# Side-chain preferences of a minibinder against a cupin protein

A histidine marks the site considered here on the target, a quercetin dioxygenase-like cupin family protein. It sits in a loop beside leucine-rich strands, with charged residues around the margin.

Target sequence: MVDLEAQTQTHLEKASTAEHGRSAELVVQDGPLRQSVLALAEGAELSEHDAPPAASILVLRGAIDVVAESGTTVLETGMLAEIPHERHSVKAEVDSVFLLTAVTDI

Starting minibinder, 64 residues: QNLFSLSYDDWINEVMFESMFDELGMSLAERKAAVEKFKKMSTSQLYDFMWNYQQEMKRREAQQ

Predicted structure:
Amino acid sequence: MVDLEAQTQTHLEKASTAEHGRSAELVVQDGPLRQSVLALAEGAELSEHDAPPAASILVLRGAIDVVAESGTTVLETGMLAEIPHERHSVKAEVDSVFLLTAVTDI
Amino acid sequence: QNLFSLSYDDWINEVMFESMFDELGMSLAERKAAVEKFKKMSTSQLYDFMWNYQQEMKRREAQQ
């Protein structure tokens, strides 16, 4: 069982002191279903990478930009979006926390 | 470069291991050595390793 409010607080604190302004934890692993909590300090980013076979992103706090060739999507607290099936990066507009849900082994 | 793209699994594990290295206060040399070991592991082994580490840290934080 995971308390996402507690996870949000913990990872914001860790990101604030991390070398690259980010922190991540795997919080659900059930076969191919994996969920991770990520925090980004304001202005920190996650490098461009390929999308998994299926994924969504839920913003728990703050605001992030999901940057892809097709365009930039801004997600704020409480917003949930599917991850586009293309290469993308993530940039934090402010201190932010989000939940990634991915199905990977298919 | 050697890598044309990062898979989701490679990328998310990289970020999670970076968080572990920061939490443990690992030196650059220690991190490089650890990365070489992790490169030999399968994706499933990497996820299981990180999961077990995170569960152990939670057990240590539990009340005595």
């Amino acid at each position: 069982m995971v308390d996402l409010e507690a996870q949000t607080q913990t990872h914001l604190e860790k990101a604030s002191t991390a070398e690259h302004g980010r922190s991540a934890e795997l919080v659900v692993q059930d076969g191919p279903l994996r969920q991770s909590v990520l925090a980004l300090a304001e202005g920190a980013e996650l490098s461009e990478h390929d999308a998994p076979p299926a994924a969504s992103i839920l913003v728990l706090r703050g605001a992030i930009d999901v940057v892809a060739e097709s365009g930039t999507t801004v997600l704020e607290t409480g917003m949930l979006a599917e991850i586009p099936h293309e290469r993308h990066s993530v940039k934090a507009e402010v201190d932010s926390v989000f939940l990634l849900t991915a199905v990977t082994d298919i | 470069q050697n890598l044309f793209s990062l898979s989701y699994d490679d990328w998310i594990n990289e970020v999670m291991f970076e968080s572990m290295f920061d939490e443990l206060g690992m030196s650059l040399a220690e991190r490089k050595a650890a990365v070489e070991k992790f490169k030999k592991m399968s994706t499933s082994q990497l996820y299981d390793f990180m999961w077990n580490y995170q569960q152990e840290m939670k057990r240590r934080e539990a009340q005595q």

No binder here has been made or assayed; all structures and binding effects are predictions.

The binder's first helix runs from that histidine, target His49, across the strands to target Arg22, while its third helix covers target Glu25 to Gln29. Each variant is built on the best design so far, the incumbent, and compared with it.

## Glu18Trp/Asp22Val/Lys58Ser

In the first helix, Glu18 hydrogen-bonds to target His20 and forms a salt bridge with target Arg22, while Asp22 lies near target Glu19. Third-helix Lys58 pairs with target Glu25. The variant underperforms in silico. It cannot be placed reliably on the target, so the loss of salt bridges is only a possible cause.

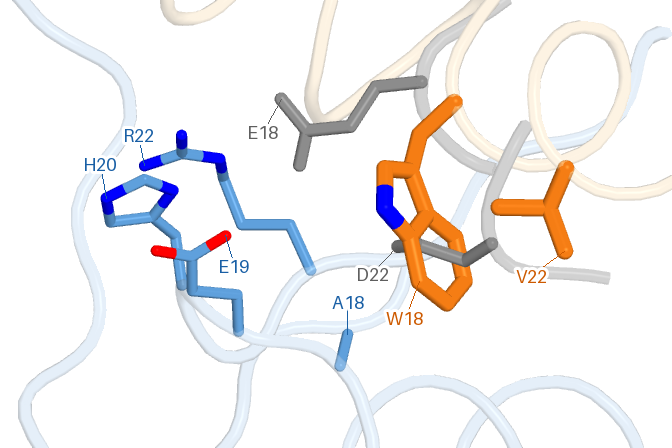
Glu18Trp and Asp22Val, with old side chains in gray, new ones in orange, and target residues including Glu19, His20 and Arg22 in blue. Only one of the repeated predictions is pictured each time, with dashes for its possible hydrogen bonds; the discussion ignores those that don't recur across predictions.

## Asp9Ser/Ile12Gln/Gln54Met

First-helix Asp9 touches target Thr104, and Ile12 rests on target Ser36 and Leu38. Third-helix Gln54 lies against target Glu25 and Leu26, bonding to the latter's backbone. This variant is expected to be a weaker binder. Ser9 makes a backbone hydrogen bond with target His49, but Gln12 loses target Leu38 and Met54 loses target Leu26, which suggests a cost to uncovering the leucines.

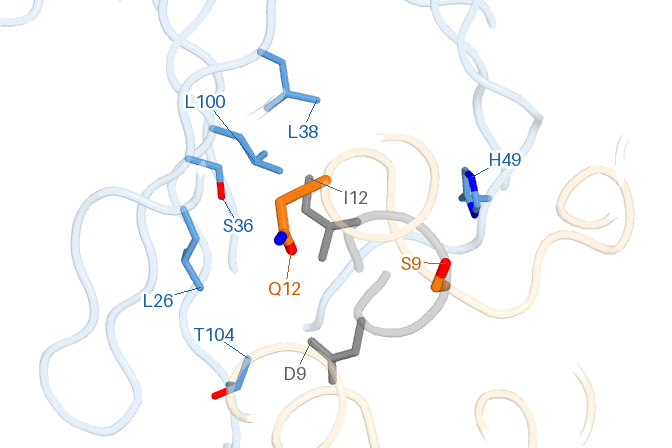
Ile12Gln and Asp9Ser beside target Ser36, Leu38, His49 and Thr104.

## Leu6Val/Ile12Asn/Gln54Ile

Leu6, in the binder's opening loop, shares a backbone hydrogen bond with target Asp50 and changes here alongside the strand-facing Ile12 and Gln54. The combination underperforms in silico. Val6 has no lasting contact, Asn12 bonds to target Ser36, and Ile54 touches target Leu26 without a hydrogen bond. Release of the loop may contribute.

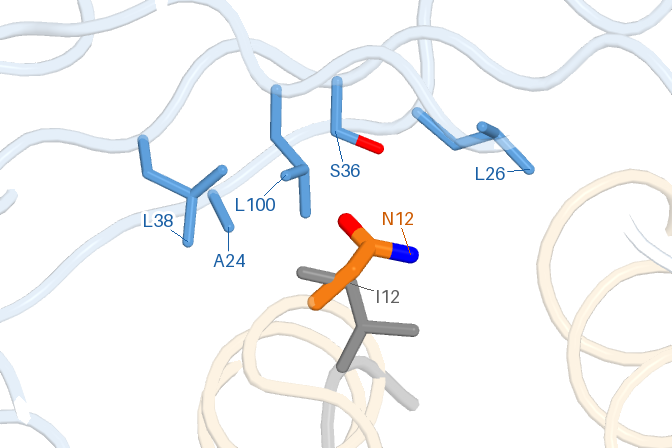
Ile12Asn among target Ser36, Leu38 and Leu100.

## Asp9Tyr/Trp11His/Tyr47Glu

First-helix Trp11 spans target Leu38, Leu46, His49 and Leu100; Asp9 meets target Thr104, and third-helix Tyr47 meets target Arg34. A weaker binder is expected. No dependable arrangement of the complex emerges, leaving no contacts to explain the decline.

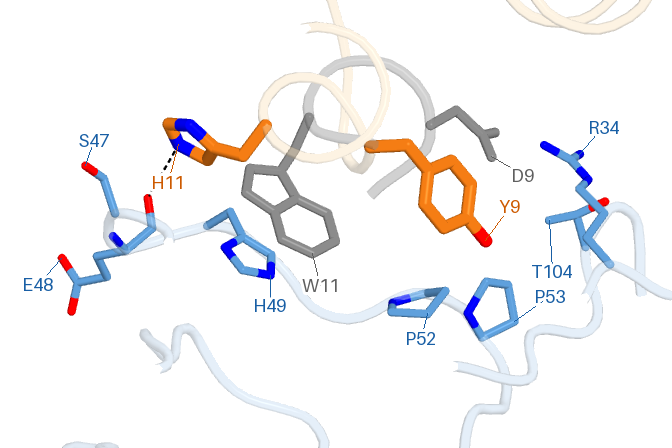
Trp11His and Asp9Tyr with target His49, Pro52 and Thr104.

## Glu18Asp/Glu23Lys

Glu18 engages target His20 and Arg22, and Glu23, further along the first helix, forms a salt bridge with target Lys14. Performance in silico is essentially unchanged, and the starting design stays. The shorter Asp18 only grazes target Arg22, and Lys23 has no stable partner. These edge contacts may be dispensable, or offset as binder Ile12 reaches target Leu26 and binder Ser44 bonds to target Thr104.

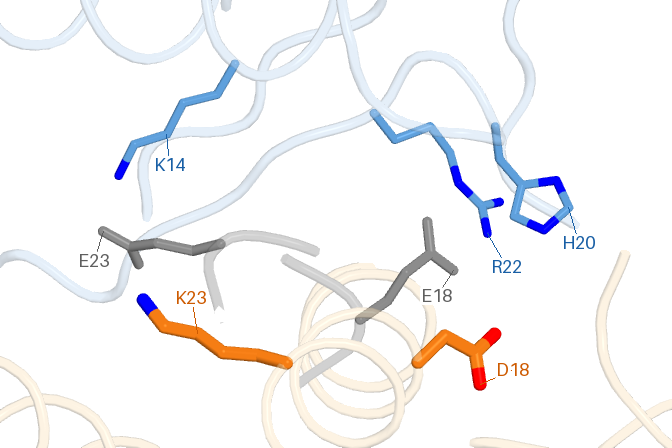
Glu18Asp and Glu23Lys with target Lys14, His20 and Arg22.

## Leu6Asp/Trp11Val/Ile12Asn

Leu6 holds the backbone of target Asp50, while Trp11 and Ile12 cover the central leucines. The variant outperforms the starting design in silico and becomes the incumbent.

Asp6 keeps the backbone bond and adds a salt bridge to target Arg87. Val11 retains target Leu46 and His49, and Asn12 bonds to target Ser36 while touching target Leu100. Binder Tyr8 gains contact with target His49 and Ile83, plus a backbone bond to target Asp50. The smaller residue at 11 and the new charge pair may seat the helix better against this loop, although neither is isolated.

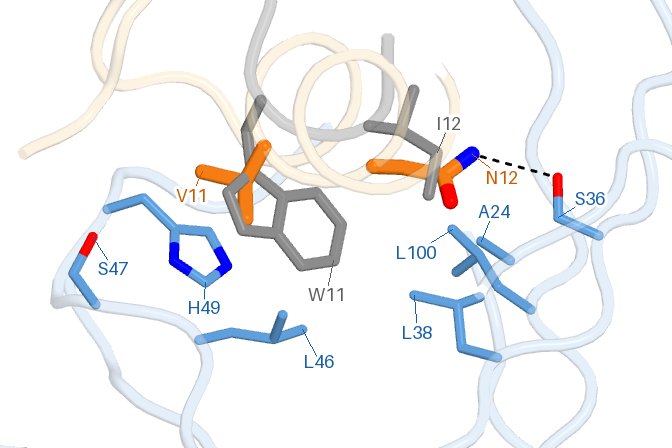
Trp11Val and Ile12Asn against target Ser36, Leu46, His49 and Leu100.

## Met16Asn/Ser19Gln/Gln54His

First-helix Met16 lies along target Ala24, Glu25 and Leu26. Ser19 and Gln54 bond to the backbone of that strand, at target Ala24 and Leu26 respectively. The result is expected to be a much weaker binder. Gln19 adds a bond to target Ser23, but Asn16 keeps only target Ala24 and His54 scarcely reaches the strand. The links to target Asp50 and Arg87 also disappear, suggesting that poorer strand packing unsettles the distant loop.

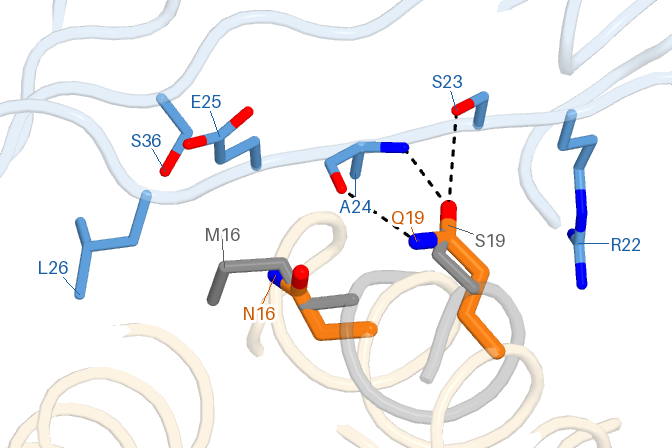
Ser19Gln and Met16Asn along target Ser23, Ala24, Glu25 and Leu26.

## Asp6Gly/Tyr8Gln/Ser44Asn

Asp6 engages target Asp50 and Arg87, Tyr8 nestles among target Leu46, His49, Pro52, Ile83 and Leu100, and third-helix Ser44 bonds to target Asp105. In silico, the variant underperforms. Gln8 bonds to target His49 and His88, and Asn44 adds target Arg34. These polar gains apparently fail to repay losses that include the salt bridge to target Arg87 and ring packing on target Leu46 and Ile83.

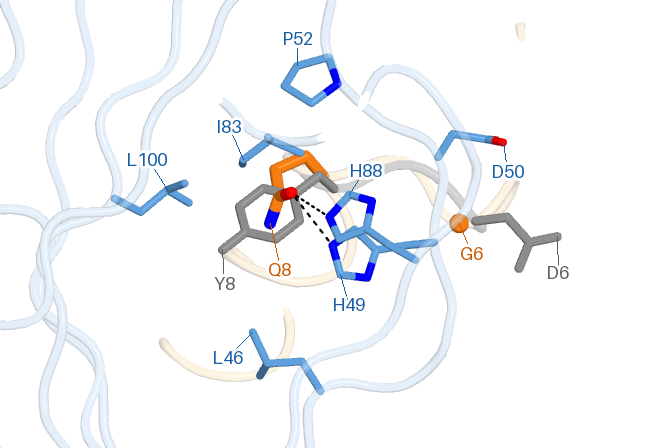
Tyr8Gln and Asp6Gly near target His49, Asp50, Ile83 and His88.

## Asn12Met/Ser19Gln

Asn12 bonds to target Ser36 and touches target Leu100; Ser19 bonds to the backbone of target Ala24. This variant is expected to be a stronger binder, and both substitutions are carried forward. Met12 lies against target Leu38 and Leu100, while Gln19 adds a bond to target Ser23. A flexible nonpolar chain plausibly suits the leucines better than a short amide, though the pair's effects are not separated.

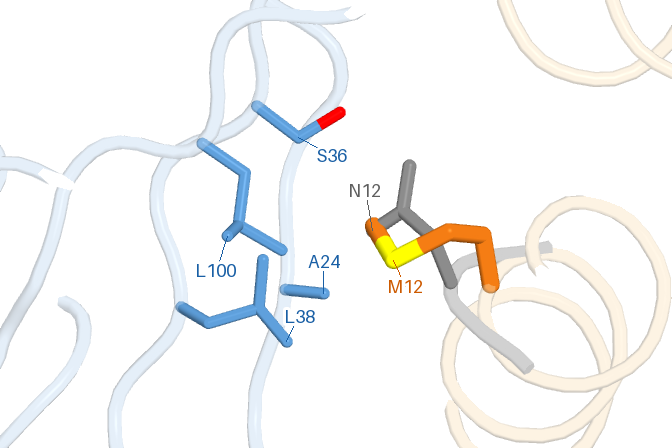
Asn12Met facing target Ser36, Leu38 and Leu100.

## Met12Ile/Glu36Lys

Met12 covers target Leu38 and Leu100, whereas binder Glu36, in the second helix, has no persistent target contact. The pair underperforms in silico. Ile12 meets the same leucines and Lys36 remains unengaged, so the contacts offer no clear explanation.

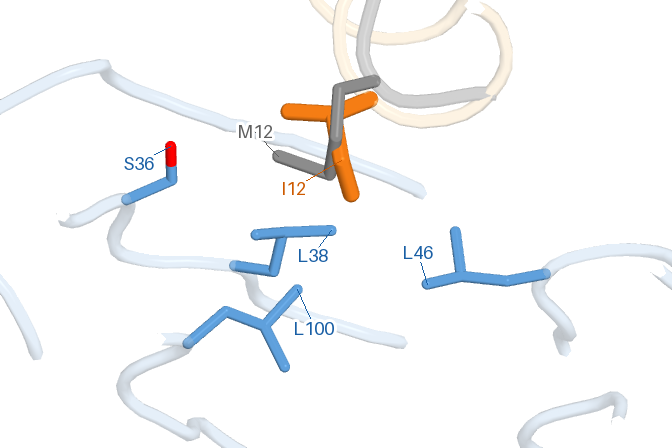
Met12Ile with target Leu38, Leu46 and Leu100.

## Met12Ile/Gln19Ser/Leu46Lys

Met12 sits on the leucines, Gln19 bonds to target Ser23 and Ala24, and the binder's own Leu46, in the third helix, has no regular partner on the target. The variant draws about level in silico and is not retained. Ile12 keeps only target Leu100, and Ser19 only the backbone bond to target Ala24. New contacts, including binder Asn2 with target Ser47, may compensate.

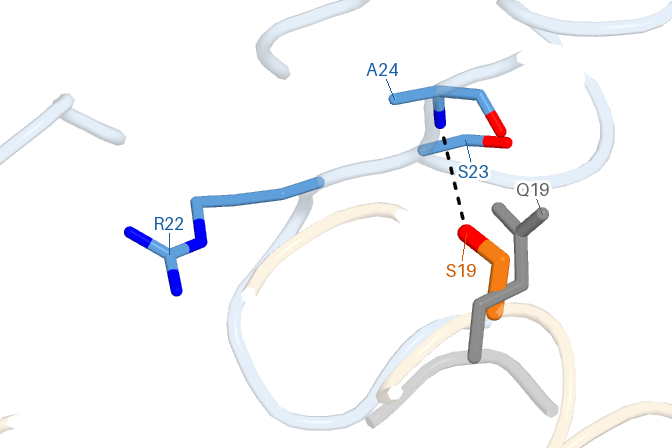
Gln19Ser beside target Arg22, Ser23 and Ala24.

## Tyr8His/Tyr47Trp/Gln54Arg

Tyr8 contacts target His49, Pro52, Leu100, Ala102 and Thr104. Tyr47 rests on target Arg34, and Gln54 bonds to target Leu26. The variant underperforms by a wide margin in silico. Although Trp47 adds target Leu26, His8 loses target His49 and Thr104, and Arg54 gives up its hydrogen bond and approaches target Lys14. Reduced ring coverage and charge repulsion are both plausible causes.

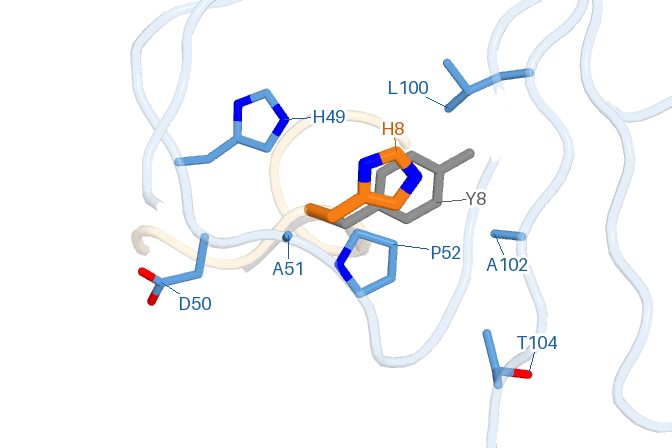
Tyr8His among target His49, Pro52, Leu100 and Thr104.

## Asp6Met/Asp9Glu/Met12Val

Asp6 bonds to the backbone of target Asp50, Asp9 touches target Thr104, and Met12 reaches target Leu38 and Leu100. A much weaker binder is expected. Glu9 pairs with target Arg87 but sits near the like-charged target Asp50, which Met6 merely brushes. Val12 shifts to target Leu26 and Ser36, probably being too short to fill methionine's place.

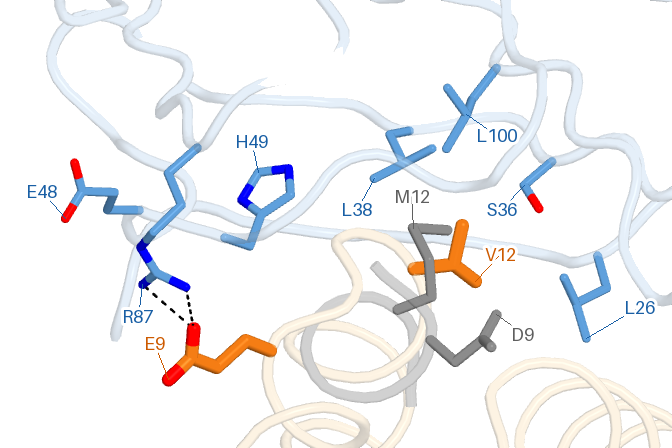
Met12Val and Asp9Glu with target Leu26, Ser36, Leu38 and Arg87.

## Asp9Glu/Met12Gln/Met16Arg

Asp9 meets target Thr104, Met12 covers the central leucines, and Met16 lies on target Ala24 and Leu26. In silico, this combination underperforms heavily. Glu9 keeps its contact, while Gln12 and Arg16 both bond to target Ser36, and position 12 loses target Leu38. Placing an amide and a charge on a largely nonpolar surface likely costs more in lost hydration than the bonds return.

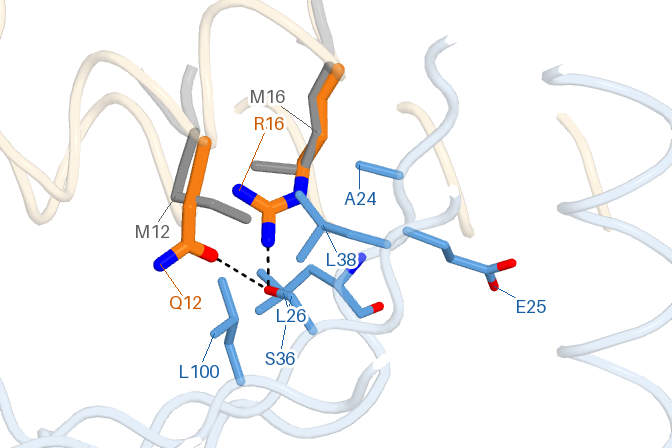
Met16Arg and Met12Gln over target Leu26, Ser36, Leu38 and Leu100.

## Asp6Pro/Met16Gln/Gln54Ile

Asp6 holds the backbone of target Asp50, while Met16 and Gln54 both touch target Leu26. Predicted binding is about the same, so the incumbent stands. Pro6 preserves the backbone bond and touches target His49. Ile54 maintains packing without a hydrogen bond, but Gln16 now bonds to the backbone of target Leu26, perhaps taking over that role.

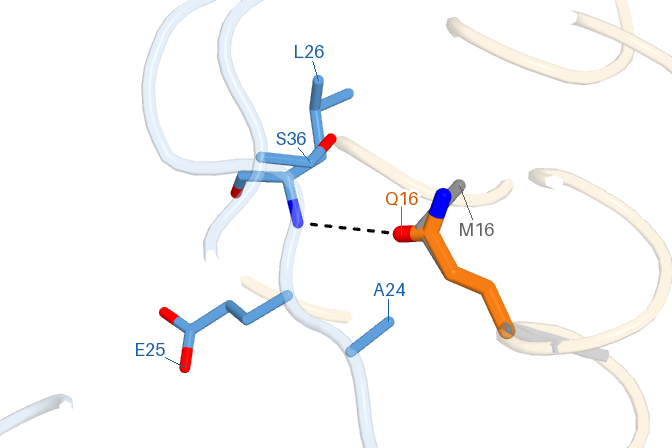
Met16Gln alongside target Ala24, Glu25 and Leu26.

## Ser5Gly/Gln19Ser/Leu46Lys

Ser5, in the opening loop, grazes target Arg87; Gln19 bonds to target Ser23 and Ala24; binder Leu46 has no sustained target contact. The variant outperforms the incumbent in silico and replaces it. Neither Gly5 nor Lys46 engages the target, Ser19 keeps the bond to target Ala24, and binder Val15 gains target Ser23.

These contacts explain little. The same substitutions at 19 and 46 are neutral alongside Met12Ile, so the difference may lie in keeping Met12, in glycine's backbone freedom, or in both.

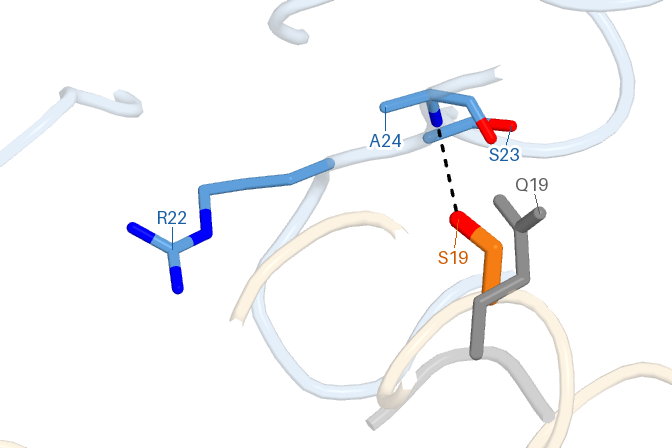
Gln19Ser at the strand bearing target Arg22, Ser23 and Ala24.

## Val11Trp/Met12Val/Ser19Gln

Val11 touches target Leu46 and His49, Met12 covers target Leu38 and Leu100, and Ser19 bonds to target Ala24. This design is expected to be a far weaker binder. Trp11 meets target Ser47 and His49, and Val12 hardly reaches target Ser36 and Leu100. Gln19 bonds as it does in an earlier incumbent, making lost central packing the likelier cause.

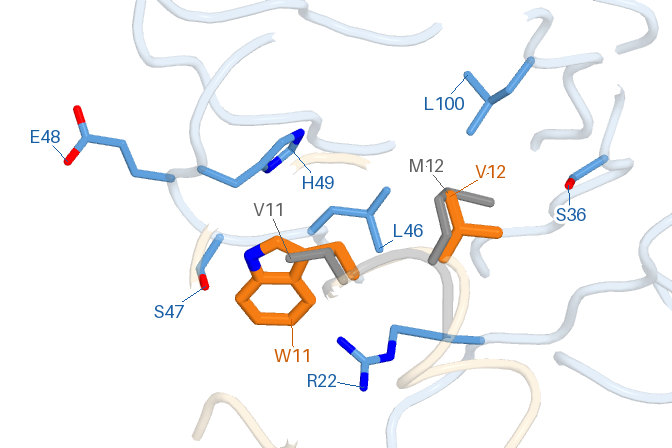
Val11Trp and Met12Val near target Leu46, Ser47, His49 and Leu100.

## Glu14Arg/Ser19Tyr/Gln54Met

First-helix Glu14 forms a salt bridge with target Arg22, while Ser19 and Gln54 bond to the target's strand backbone. The variant underperforms markedly in silico. Arg14 now confronts a like charge, Tyr19 lies against target His11 and Lys14, and Met54 touches only target Glu25. Repulsion probably compounds the loss of the backbone bonds.

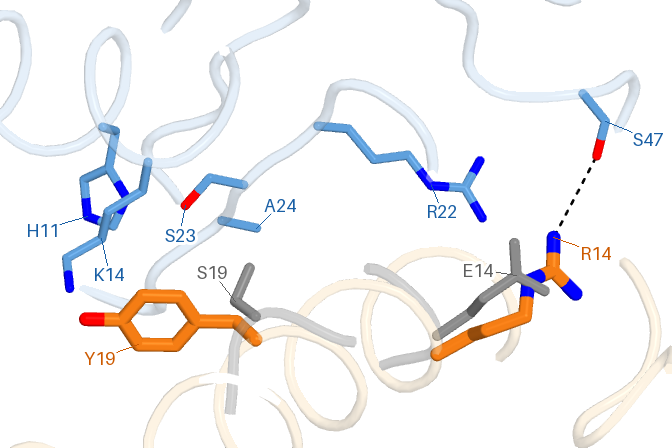
Ser19Tyr and Glu14Arg with target His11, Lys14, Arg22 and Ala24.

## Met12Trp/Asp22Asn

Met12 rests on target Leu38 and Leu100, and Asp22 touches target Ala18 near target Glu19. The expectation is a much weaker binder. Trp12 contacts target Ala24, Ser36 and Leu38 but loses target Leu100. Asn22 only skims target Ala18, and binder Arg31 loses its salt bridge to target Glu19. The rigid indole may fit poorly, although its effect is not isolated.

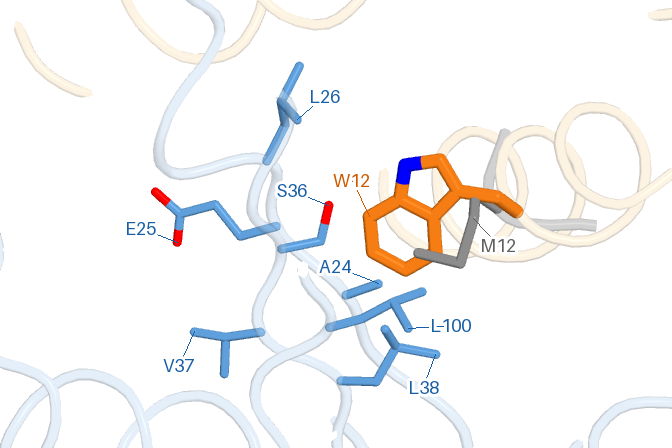
Met12Trp among target Ala24, Ser36, Leu38 and Leu100.

## What the target asks of a binder

The best design overall is the Ser5Gly/Gln19Ser/Leu46Lys variant. It differs from the start by Ser5Gly/Leu6Asp/Trp11Val/Ile12Met/Leu46Lys and is expected to be a much stronger binder, with a confidently modelled interface.

Final sequence: QNLFGDSYDDVMNEVMFESMFDELGMSLAERKAAVEKFKKMSTSQKYDFMWNYQQEMKRREAQQ

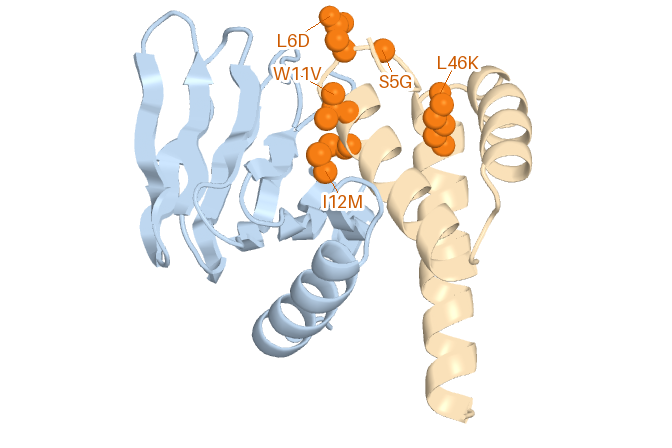
The whole final complex, with the target in pale blue, the binder in pale orange, and side chains that differ from the start as orange spheres.

Because substitutions always come in groups, preferences at single positions are inferences. At the centre, the predictions favor tyrosine at binder position 8, compact valine at 11, and flexible, nonpolar methionine at 12 and 16, together covering target His49 and the strand leucines. They also favor backbone bonds from binder positions 6 and 8 to target Asp50. Aspartate at 6 can add a salt bridge to target Arg87, while proline is tolerated there in combination with binder Gln16 and Ile54.

Along the strand, the favored designs hydrogen-bond to the backbone of target Ala24, through serine or glutamine at 19, and of target Leu26, through binder Gln54. Binder Trp51, never varied, covers target Leu26 to Gln29, and binder Tyr47 rests on target Arg34. At the margin, binder Glu14 and Glu18 complement target Arg22, while binder Arg31 and Lys58 pair with target Glu19 and Glu25.

The predictions disfavor designs with valine, glutamine or tryptophan at binder position 12, smaller polar residues at 8, asparagine or arginine at 16, or arginine at 14 or 54 near the target's positive charges. Above all, they favor keeping the leucines covered and the target's backbone engaged, since added side-chain hydrogen bonds seldom appear to make up for losing either.